Biochemist: The target is the pilus assembly protein PilZ from Klebsiella: MQVVQRRRDPRFRLRHEHDFYCRGRHKNGENYLFDIKDISDGGCALMTRTPNLKFLSHNALLKNAVLMLAEYGEITIDLVVKNVIVITLDDANEESESYYQISCQFKFRHLDDQRRIEKILLDLILEAKRKKRI

The starting minibinder is: SSEEVKEEVFKLIKEADQEIIKEKGGKEQNPKDPKTRKDIKYLVAMALVKFSNENPGISDEQISEAWSEVSEAFDEAYEEFVKEKEAEQQ

Folding the sequences together gives this model.
Amino acid sequence: MQVVQRRRDPRFRLRHEHDFYCRGRHKNGENYLFDIKDISDGGCALMTRTPNLKFLSHNALLKNAVLMLAEYGEITIDLVVKNVIVITLDDANEESESYYQISCQFKFRHLDDQRRIEKILLDLILEAKRKKRI
Amino acid sequence: SSEEVKEEVFKLIKEADQEIIKEKGGKEQNPKDPKTRKDIKYLVAMALVKFSNENPGISDEQISEAWSEVSEAFDEAYEEFVKEKEAEQQ
């Protein structure tokens, strides 16, 4: 039984050619930089090999995080951490690589930022469809 | 100047490449592989983060400007890095 009140926005999986990052500063003054793995209207998945897990507990707030969205510019936003998991890439033939995936929800500071993300997502989706043409 | 930023980014690319090679036991990476390019770009970006940690007086606006300059210069600097690596393999 599906709960009708929950909306599932499509996640756009970013590829290597997308240069999207998330930077910010923890309360102890330590700066961080994460890759953005995917993005949707309501959140994103971040990647790092070197998390400071002390600051990434469930529902932790990453205040004033900066999404650096390449040609689309920057958006300052609060992120709510929902989950942190370890992803291991053992399927690589010779080398095991692992990273932390940090699932976040957006906490919009301004409605204009929400509209910006929606427009950027639409543009990314349309560009991806154009590239799939034969 | 944009040319000075490109030269600095080129040096950082070469340093990042050497760091990756060292981490992988001396194995040369294919610079045309998009994963390699992404890994190098990440290390270049982390150098900027390290710089900001070492200079706490730098404002968020200054970091954002530096990031924009580095990002704009990266594509050209990386193309030159690929050409240099190809010439070395000849």

Every structure and binding outcome here comes from prediction, not measurement. The first step is N53L, in the binder's second helix. What happens?

Structural biologist: N53 rests against target N31, hydrogen bonding to its side chain and backbone. The edit is predicted to be damaging. The variant cannot be placed reliably on the target, probably because a leucine side chain makes neither bond. The starting sequence remains the working design.

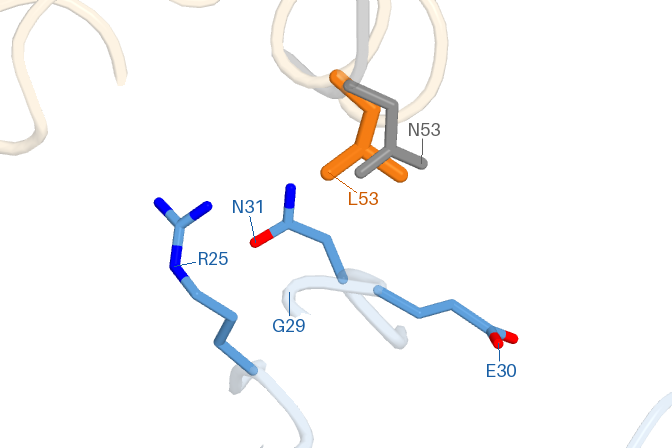
N53L near target R25, G29, E30 and N31, overlaid on the earlier pose, with the old side chain gray, the new one orange and target residues blue. Here and below, any dashes link polar atoms that lie close in one sampled model; only those that persist from model to model count as bonds in the text.

Biochemist: What about K27R/R37L/V49A?

Structural biologist: K27, in a loop, grazes target E95. In helix 2, R37 brushes target D19, and V49 sits against target N31 and L33. This combination is predicted to be damaging and is dropped. No dependable binding mode emerges. Alanine may cover too little of the target's strand, but the three effects cannot be separated.

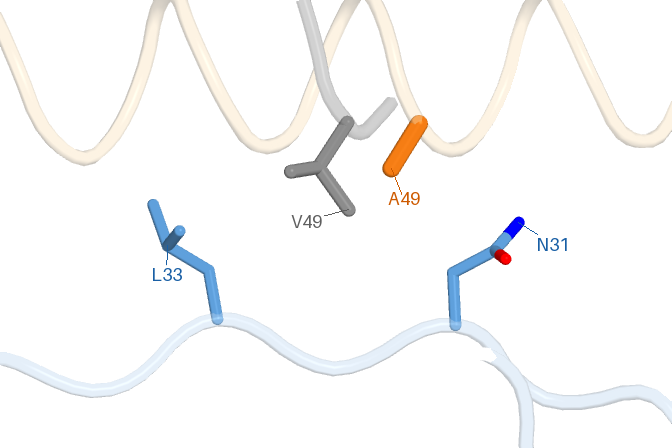
V49A beside target N31 and L33.

Biochemist: How does K41L fare, in helix 2?

Structural biologist: K41 lies against target D19 and forms a salt bridge with it. Leucine is predicted to be damaging, so lysine stays. The binder's placement becomes uncertain, plausibly because a hydrocarbon side chain offers the carboxylate no polar partner.

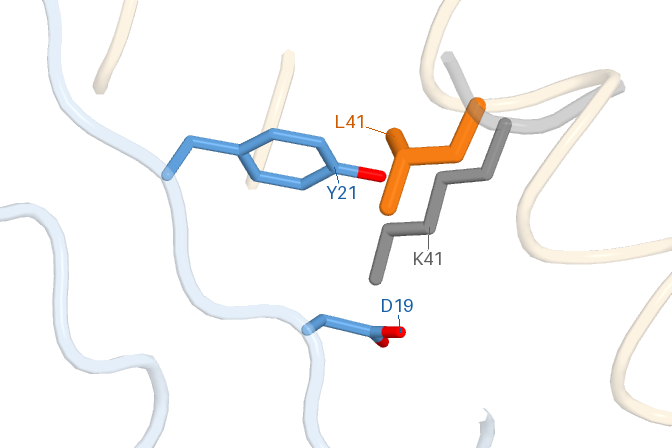
K41L with target D19 and Y21.

Biochemist: And K38E, a turn earlier?

Structural biologist: K38 leans on target H16, hydrogen bonds to the H18 backbone and pairs with D35. Reversing its charge is predicted to be damaging, and the edit is not kept. There is no convincing complex to inspect, but glutamate would likely repel target D35.

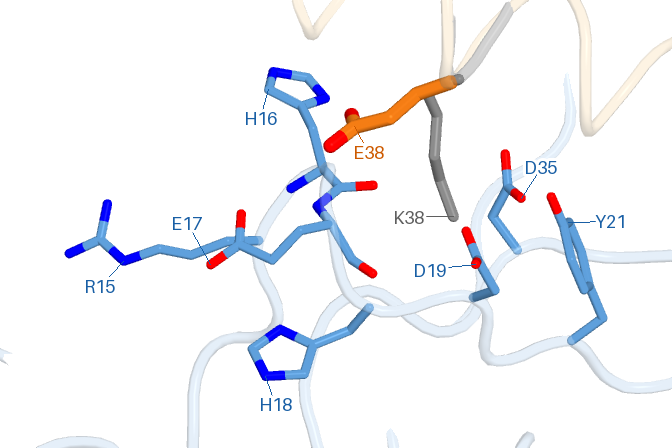
K38E overlaid on the earlier pose, among target residues including H16, H18, D19 and D35.

Biochemist: What does K41E/V49A/I58M do?

Structural biologist: K41 pairs with target D19, V49 meets target N31 and L33, and loop residue I58 just reaches target R25. The prediction is that the set is damaging, leaving the working design unchanged. The binder finds no well-defined position. An acid facing target D19 is a reasonable suspect, though the other edits may contribute.

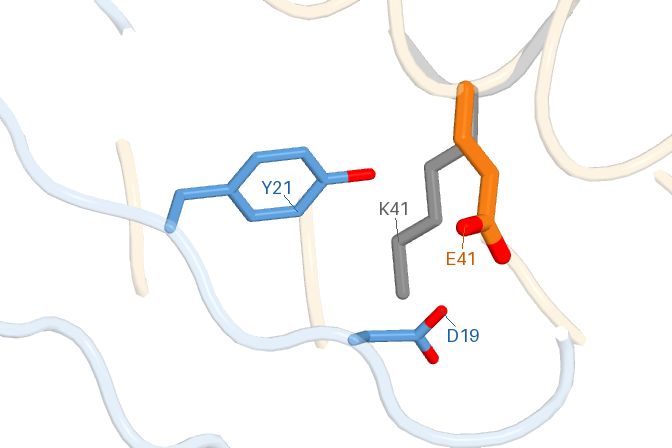
K41E overlaid on the earlier pose, near target D19 and Y21.

Biochemist: Next is S52L, in helix 2.

Structural biologist: S52 hydrogen bonds to target N31. Leucine is predicted to be strongly advantageous and enters the working design. It settles against N31. Elsewhere, binder R37 gains a salt bridge to target D19 and K41 meets target Y21, while V49 loses its packing with target L33. The larger nonpolar surface probably seats this end of the helix better than the small hydroxyl does.

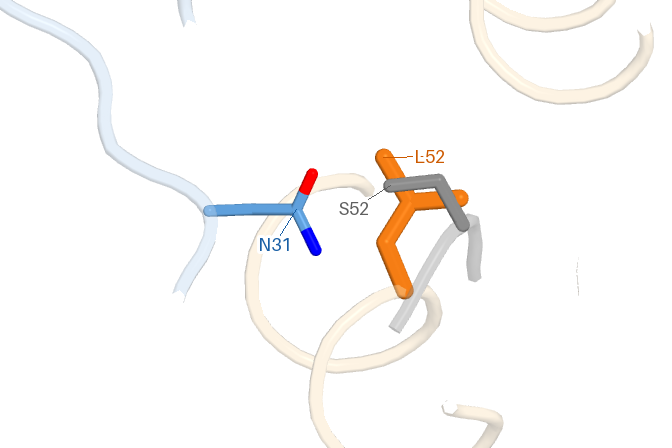
S52L beside target N31.

Biochemist: With L52 in place, what about K38M/K41R/S59Q?

Structural biologist: K38 contacts target H16 and pairs with D35, while K41 contacts target Y21 and pairs with D19. S59, in a loop, skims target R25. Together the edits are predicted to be severely damaging and are discarded. M38 still meets H16 and R41 still meets Y21, but both salt bridges vanish, and Q59 has no lasting contact. Those lost pairs may explain it. Arginine keeps the charge here without keeping the interaction.

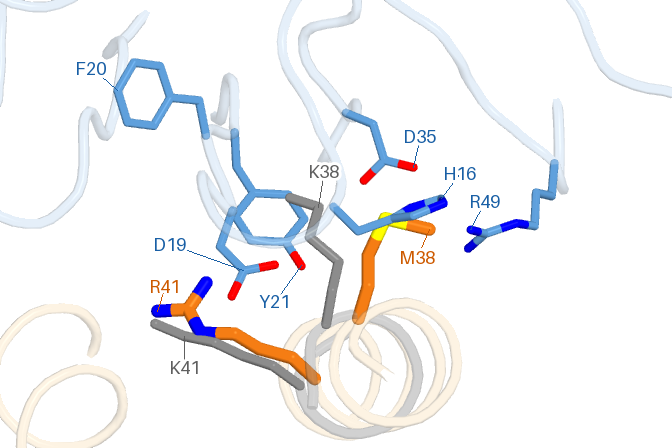
K38M/K41R among target residues including H16, D19, Y21 and D35.

Biochemist: And K35T/K38Y/N53A, all along helix 2?

Structural biologist: Both lysines touch target H16, K38 also pairs with target D35, and N53 hydrogen bonds to target N31. This step is predicted to be highly damaging, so nothing carries forward. No trustworthy arrangement appears, perhaps because polar anchors disappear from both ends of the helix at once.

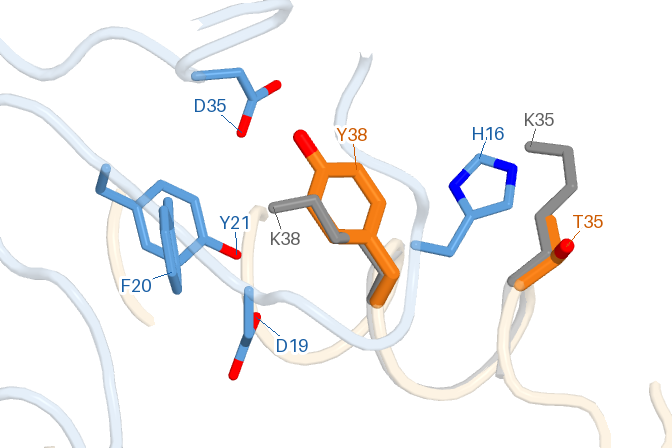
K35T/K38Y overlaid on the earlier pose, near target H16, D19, Y21 and D35.

Biochemist: What happens with S71N, in helix 3?

Structural biologist: S71 has no consistent partner on the target. Asparagine is predicted to be advantageous, and the working design adopts it. N71 only brushes target M68, while binder P34 gains contact with target H16 and E17. A subtle adjustment of the fit is possible, but that light local touch does not explain the gain.

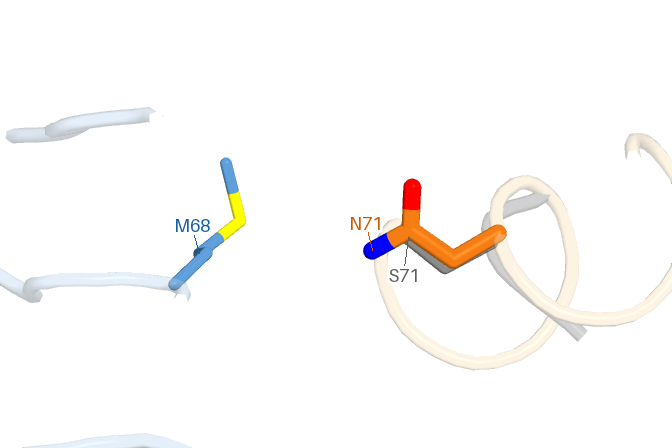
S71N near target M68.

Biochemist: How about D17Y/E28K/D60Q?

Structural biologist: Binder D17, in helix 1, and E28, in a loop, have no persistent target contacts. D60, in helix 3, forms a salt bridge with target R25. The trio is predicted to be very damaging and is set aside. The binder docks differently, with Q60 hydrogen bonding to the target's V86 backbone and resting on I87, while Y17 and K28 remain unengaged. Removing three acids and adding a base may favor that other arrangement.

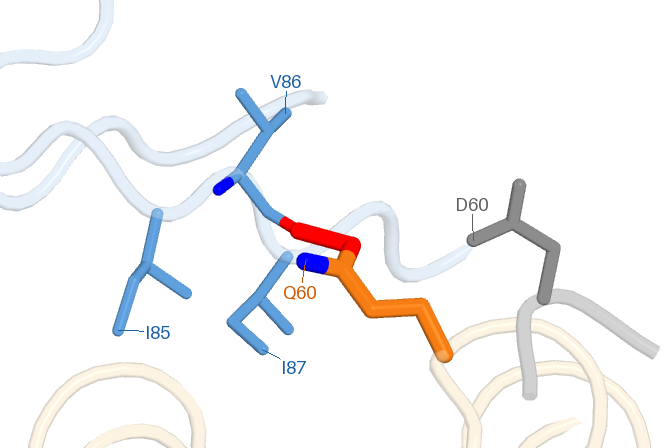
D60Q with target I85, V86 and I87, the old binder overlaid on the new pose.

Biochemist: What does L52Q give?

Structural biologist: L52 sits against target N31. Glutamine there is predicted to be damaging, so leucine remains. Q52 only skims target R25 and N31, and the binder shifts. Y42 gains contacts with target Y21 and the L33 backbone, and V49 with target R23, but binder P34, K41 and D60 lose their respective contacts with E17, Y21 and R25. This suggests that nonpolar packing at 52 matters more than length alone.

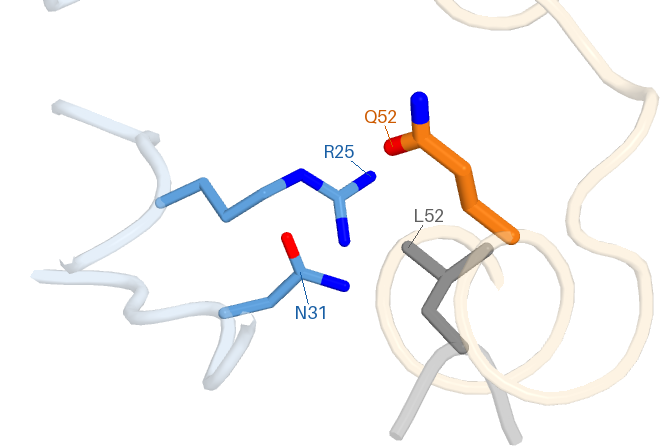
L52Q with target R25 and N31.

Biochemist: And D60Q by itself?

Structural biologist: D60 pairs with target R25. Alone, the edit is predicted to be severely damaging, and it is not retained. Q60 hardly reaches R25, although binder K38 gains a salt bridge to target D19. In this particular background, the design seems to depend on a charge pair that a neutral amide cannot supply.

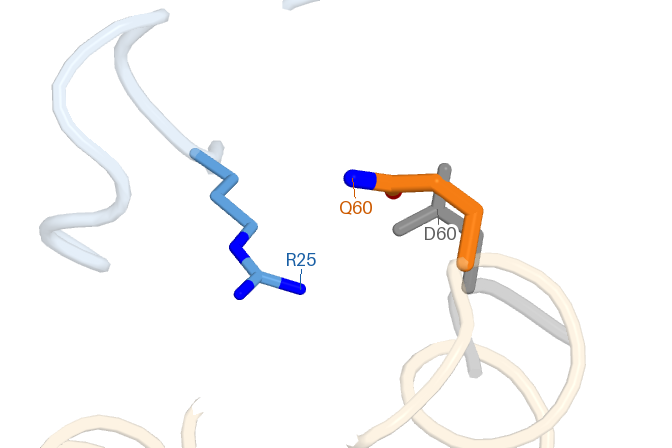
D60Q beside target R25.

Biochemist: What about D39R/A45G/D60Q?

Structural biologist: In helix 2, D39 has no regular target contact and A45 lightly touches target L33. D60 again pairs with target R25. The combination is predicted to be advantageous, and all three edits join the working design. R39 lies against target R49 despite their like charges, G45 still grazes L33, and Q60 grazes R25. Binder K38 gains a backbone hydrogen bond to target Y21, while Y42 meets Y21 and bonds to the L33 backbone.

Arginines can stack, and glycine may let the helix approach more closely. Since D60Q alone is damaging, one or both companions apparently compensate, but neither is isolated.

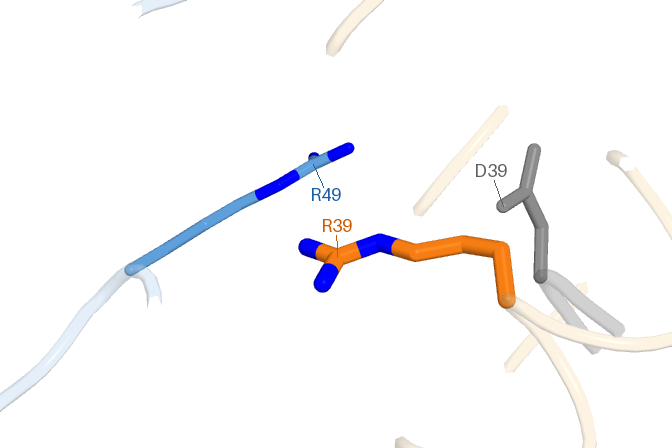
D39R beside target R49.

Biochemist: From there, how does V49Y fare?

Structural biologist: Binder V49 now nestles against target N31 and Y32. Tyrosine is predicted to be strongly damaging, so valine stays. The ring reaches target R23, N31 and L33, while binder S64 gains a hydrogen bond to target E74 and W67 meets target Y21. However, K35 loses its packing with target H16, and K38 and K41 lose their contacts with Y21. The bulk probably levers the other end of helix 2 out of position.

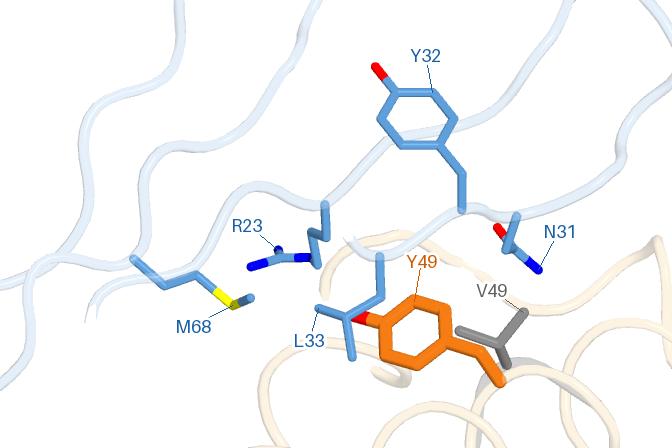
V49Y among target R23, N31, Y32, L33 and M68.

Biochemist: What about the charge reversal K27E?

Structural biologist: This loop lysine has only a glancing contact with target E94. The edit is predicted to be tolerated, with no appreciable change, and is not adopted. E27 has no stable partner, suggesting that the position contributes little.

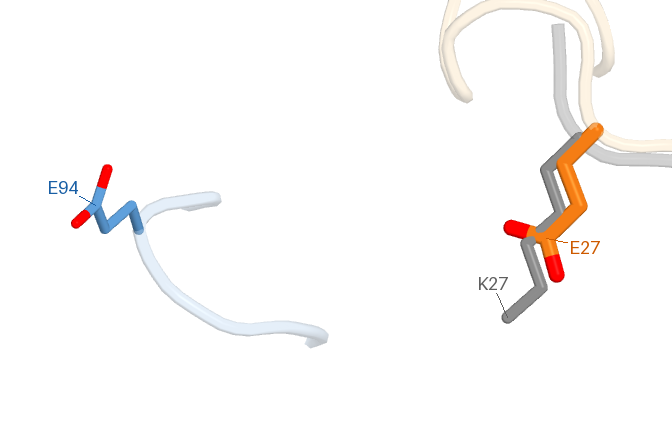
K27E near target E94.

Biochemist: And K35N/K41Y/N71Y?

Structural biologist: K35 rests on target H16, K41 engages target D19 and Y21, and N71 brushes target M68. These edits are predicted to be very damaging and are left out. N35 merely skims H16, Y41 keeps Y21 but loses D19, and Y71 grazes target A70. Binder Y42 trades its Y21 packing and L33 backbone bond for a hydrogen bond to target T50, and K38 loses its backbone bond to Y21. Disruption of this central network is the likely cause, though no single edit can be blamed.

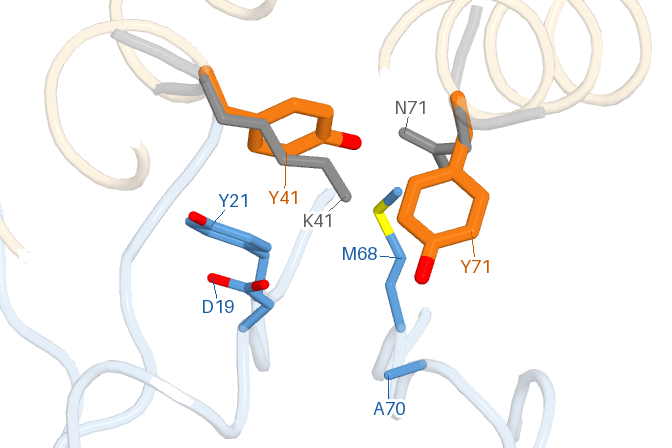
K41Y/N71Y with target D19, Y21, M68 and A70.

Biochemist: What does E23I do, in helix 1?

Structural biologist: Binder E23 makes no sustained contact. Isoleucine is predicted to be tolerated but essentially neutral, so the working design stands. It just reaches target E95 and E97, acidic loop residues that presumably offer little to a nonpolar side chain.

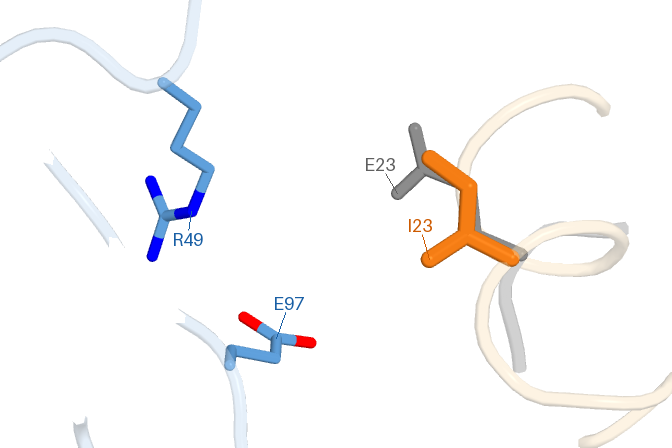
E23I with target R49 and E97.

Biochemist: How about M46L, in helix 2?

Structural biologist: M46 lies against target L33. The swap is predicted to be tolerated, without a clear gain, and methionine stays. L46 touches L33 more lightly, while binder Y42 gains contact with target D35. These small changes may offset each other.

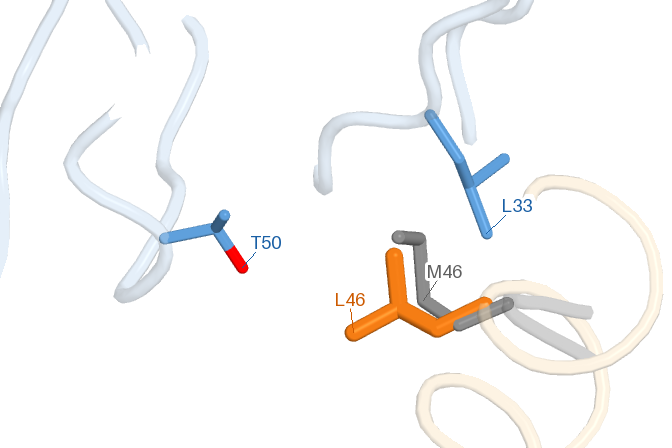
M46L near target L33 and T50.

Biochemist: What happens with K35Y/K41N/I63Y?

Structural biologist: K35 contacts target H16, and K41 pairs with target D19 while touching Y21. I63, in helix 3, skims target R23, R25 and N31. The set is predicted to be tolerated, about level with the working design, and is not carried forward. Y35 retains H16, N41 hydrogen bonds to D19 and retains Y21, and Y63 stays peripheral, also brushing target G24. Binder K38 gains a bond to the target's H18 backbone. In this company, a hydrogen bond to D19 may stand in for the salt bridge.

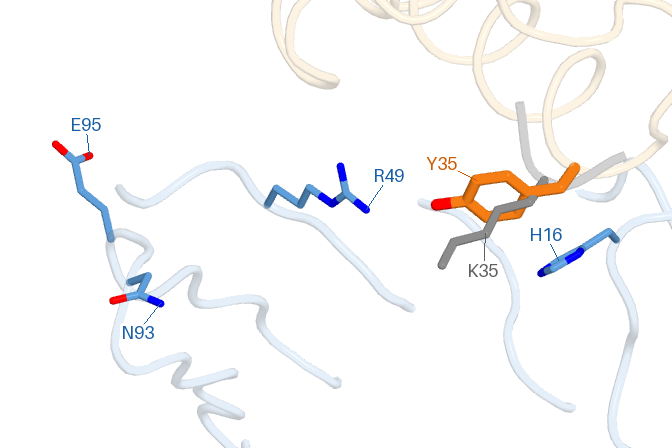
K35Y with target H16, R49, N93 and E95.

Biochemist: Which design comes out best overall?

Structural biologist: The one carrying D39R/A45G/S52L/D60Q/S71N. It is predicted to be far better than the start, with a confidently modelled interface. Its sequence is: SSEEVKEEVFKLIKEADQEIIKEKGGKEQNPKDPKTRKRIKYLVGMALVKFLNENPGISQEQISEAWSEVNEAFDEAYEEFVKEKEAEQQ

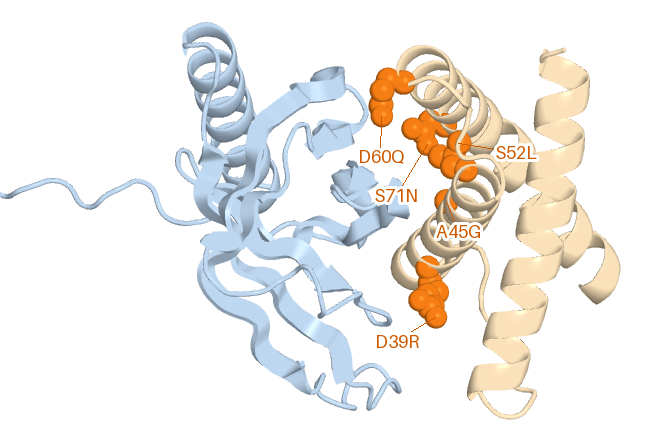
The whole final complex, with the target pale blue, the binder pale orange and side chains that differ from the start as orange spheres.

Biochemist: So what does this target want from a binder?

Structural biologist: The predictions favor a helix laid along the target's strands and secured at both ends. At one end, binder P34 and K35 cover target H16, K38 pairs with target D35, and R37 and K41 pair with target D19. Every variant replacing K38 fares worse. Position 41 seems to need a polar group that actually engages D19, either lysine or, in one combination, asparagine.

In the middle, the modelled interface uses aromatic and nonpolar side chains. Binder Y42 meets target Y21 and L33 and bonds to the L33 backbone, M46 adds contact with L33, and W67 from helix 3 covers target R23, L33 and M68. At the other end, around target N31, the predictions favor compact valine at binder position 49, nonpolar leucine at 52 and hydrogen-bonding asparagine at 53. Leucine at 52 gives the largest gain from a single edit, and asparagine at 71 helps for less obvious reasons.

They disfavor acids facing target D19 or D35, a bulky ring at binder position 49, and loss of the hydrogen bonds at 53. They also favor keeping the acid at 60 opposite target R25, unless its replacement comes with D39R/A45G. Peripheral edits at binder positions 23 and 27 change little, and new contacts are of little use when they displace the central ones.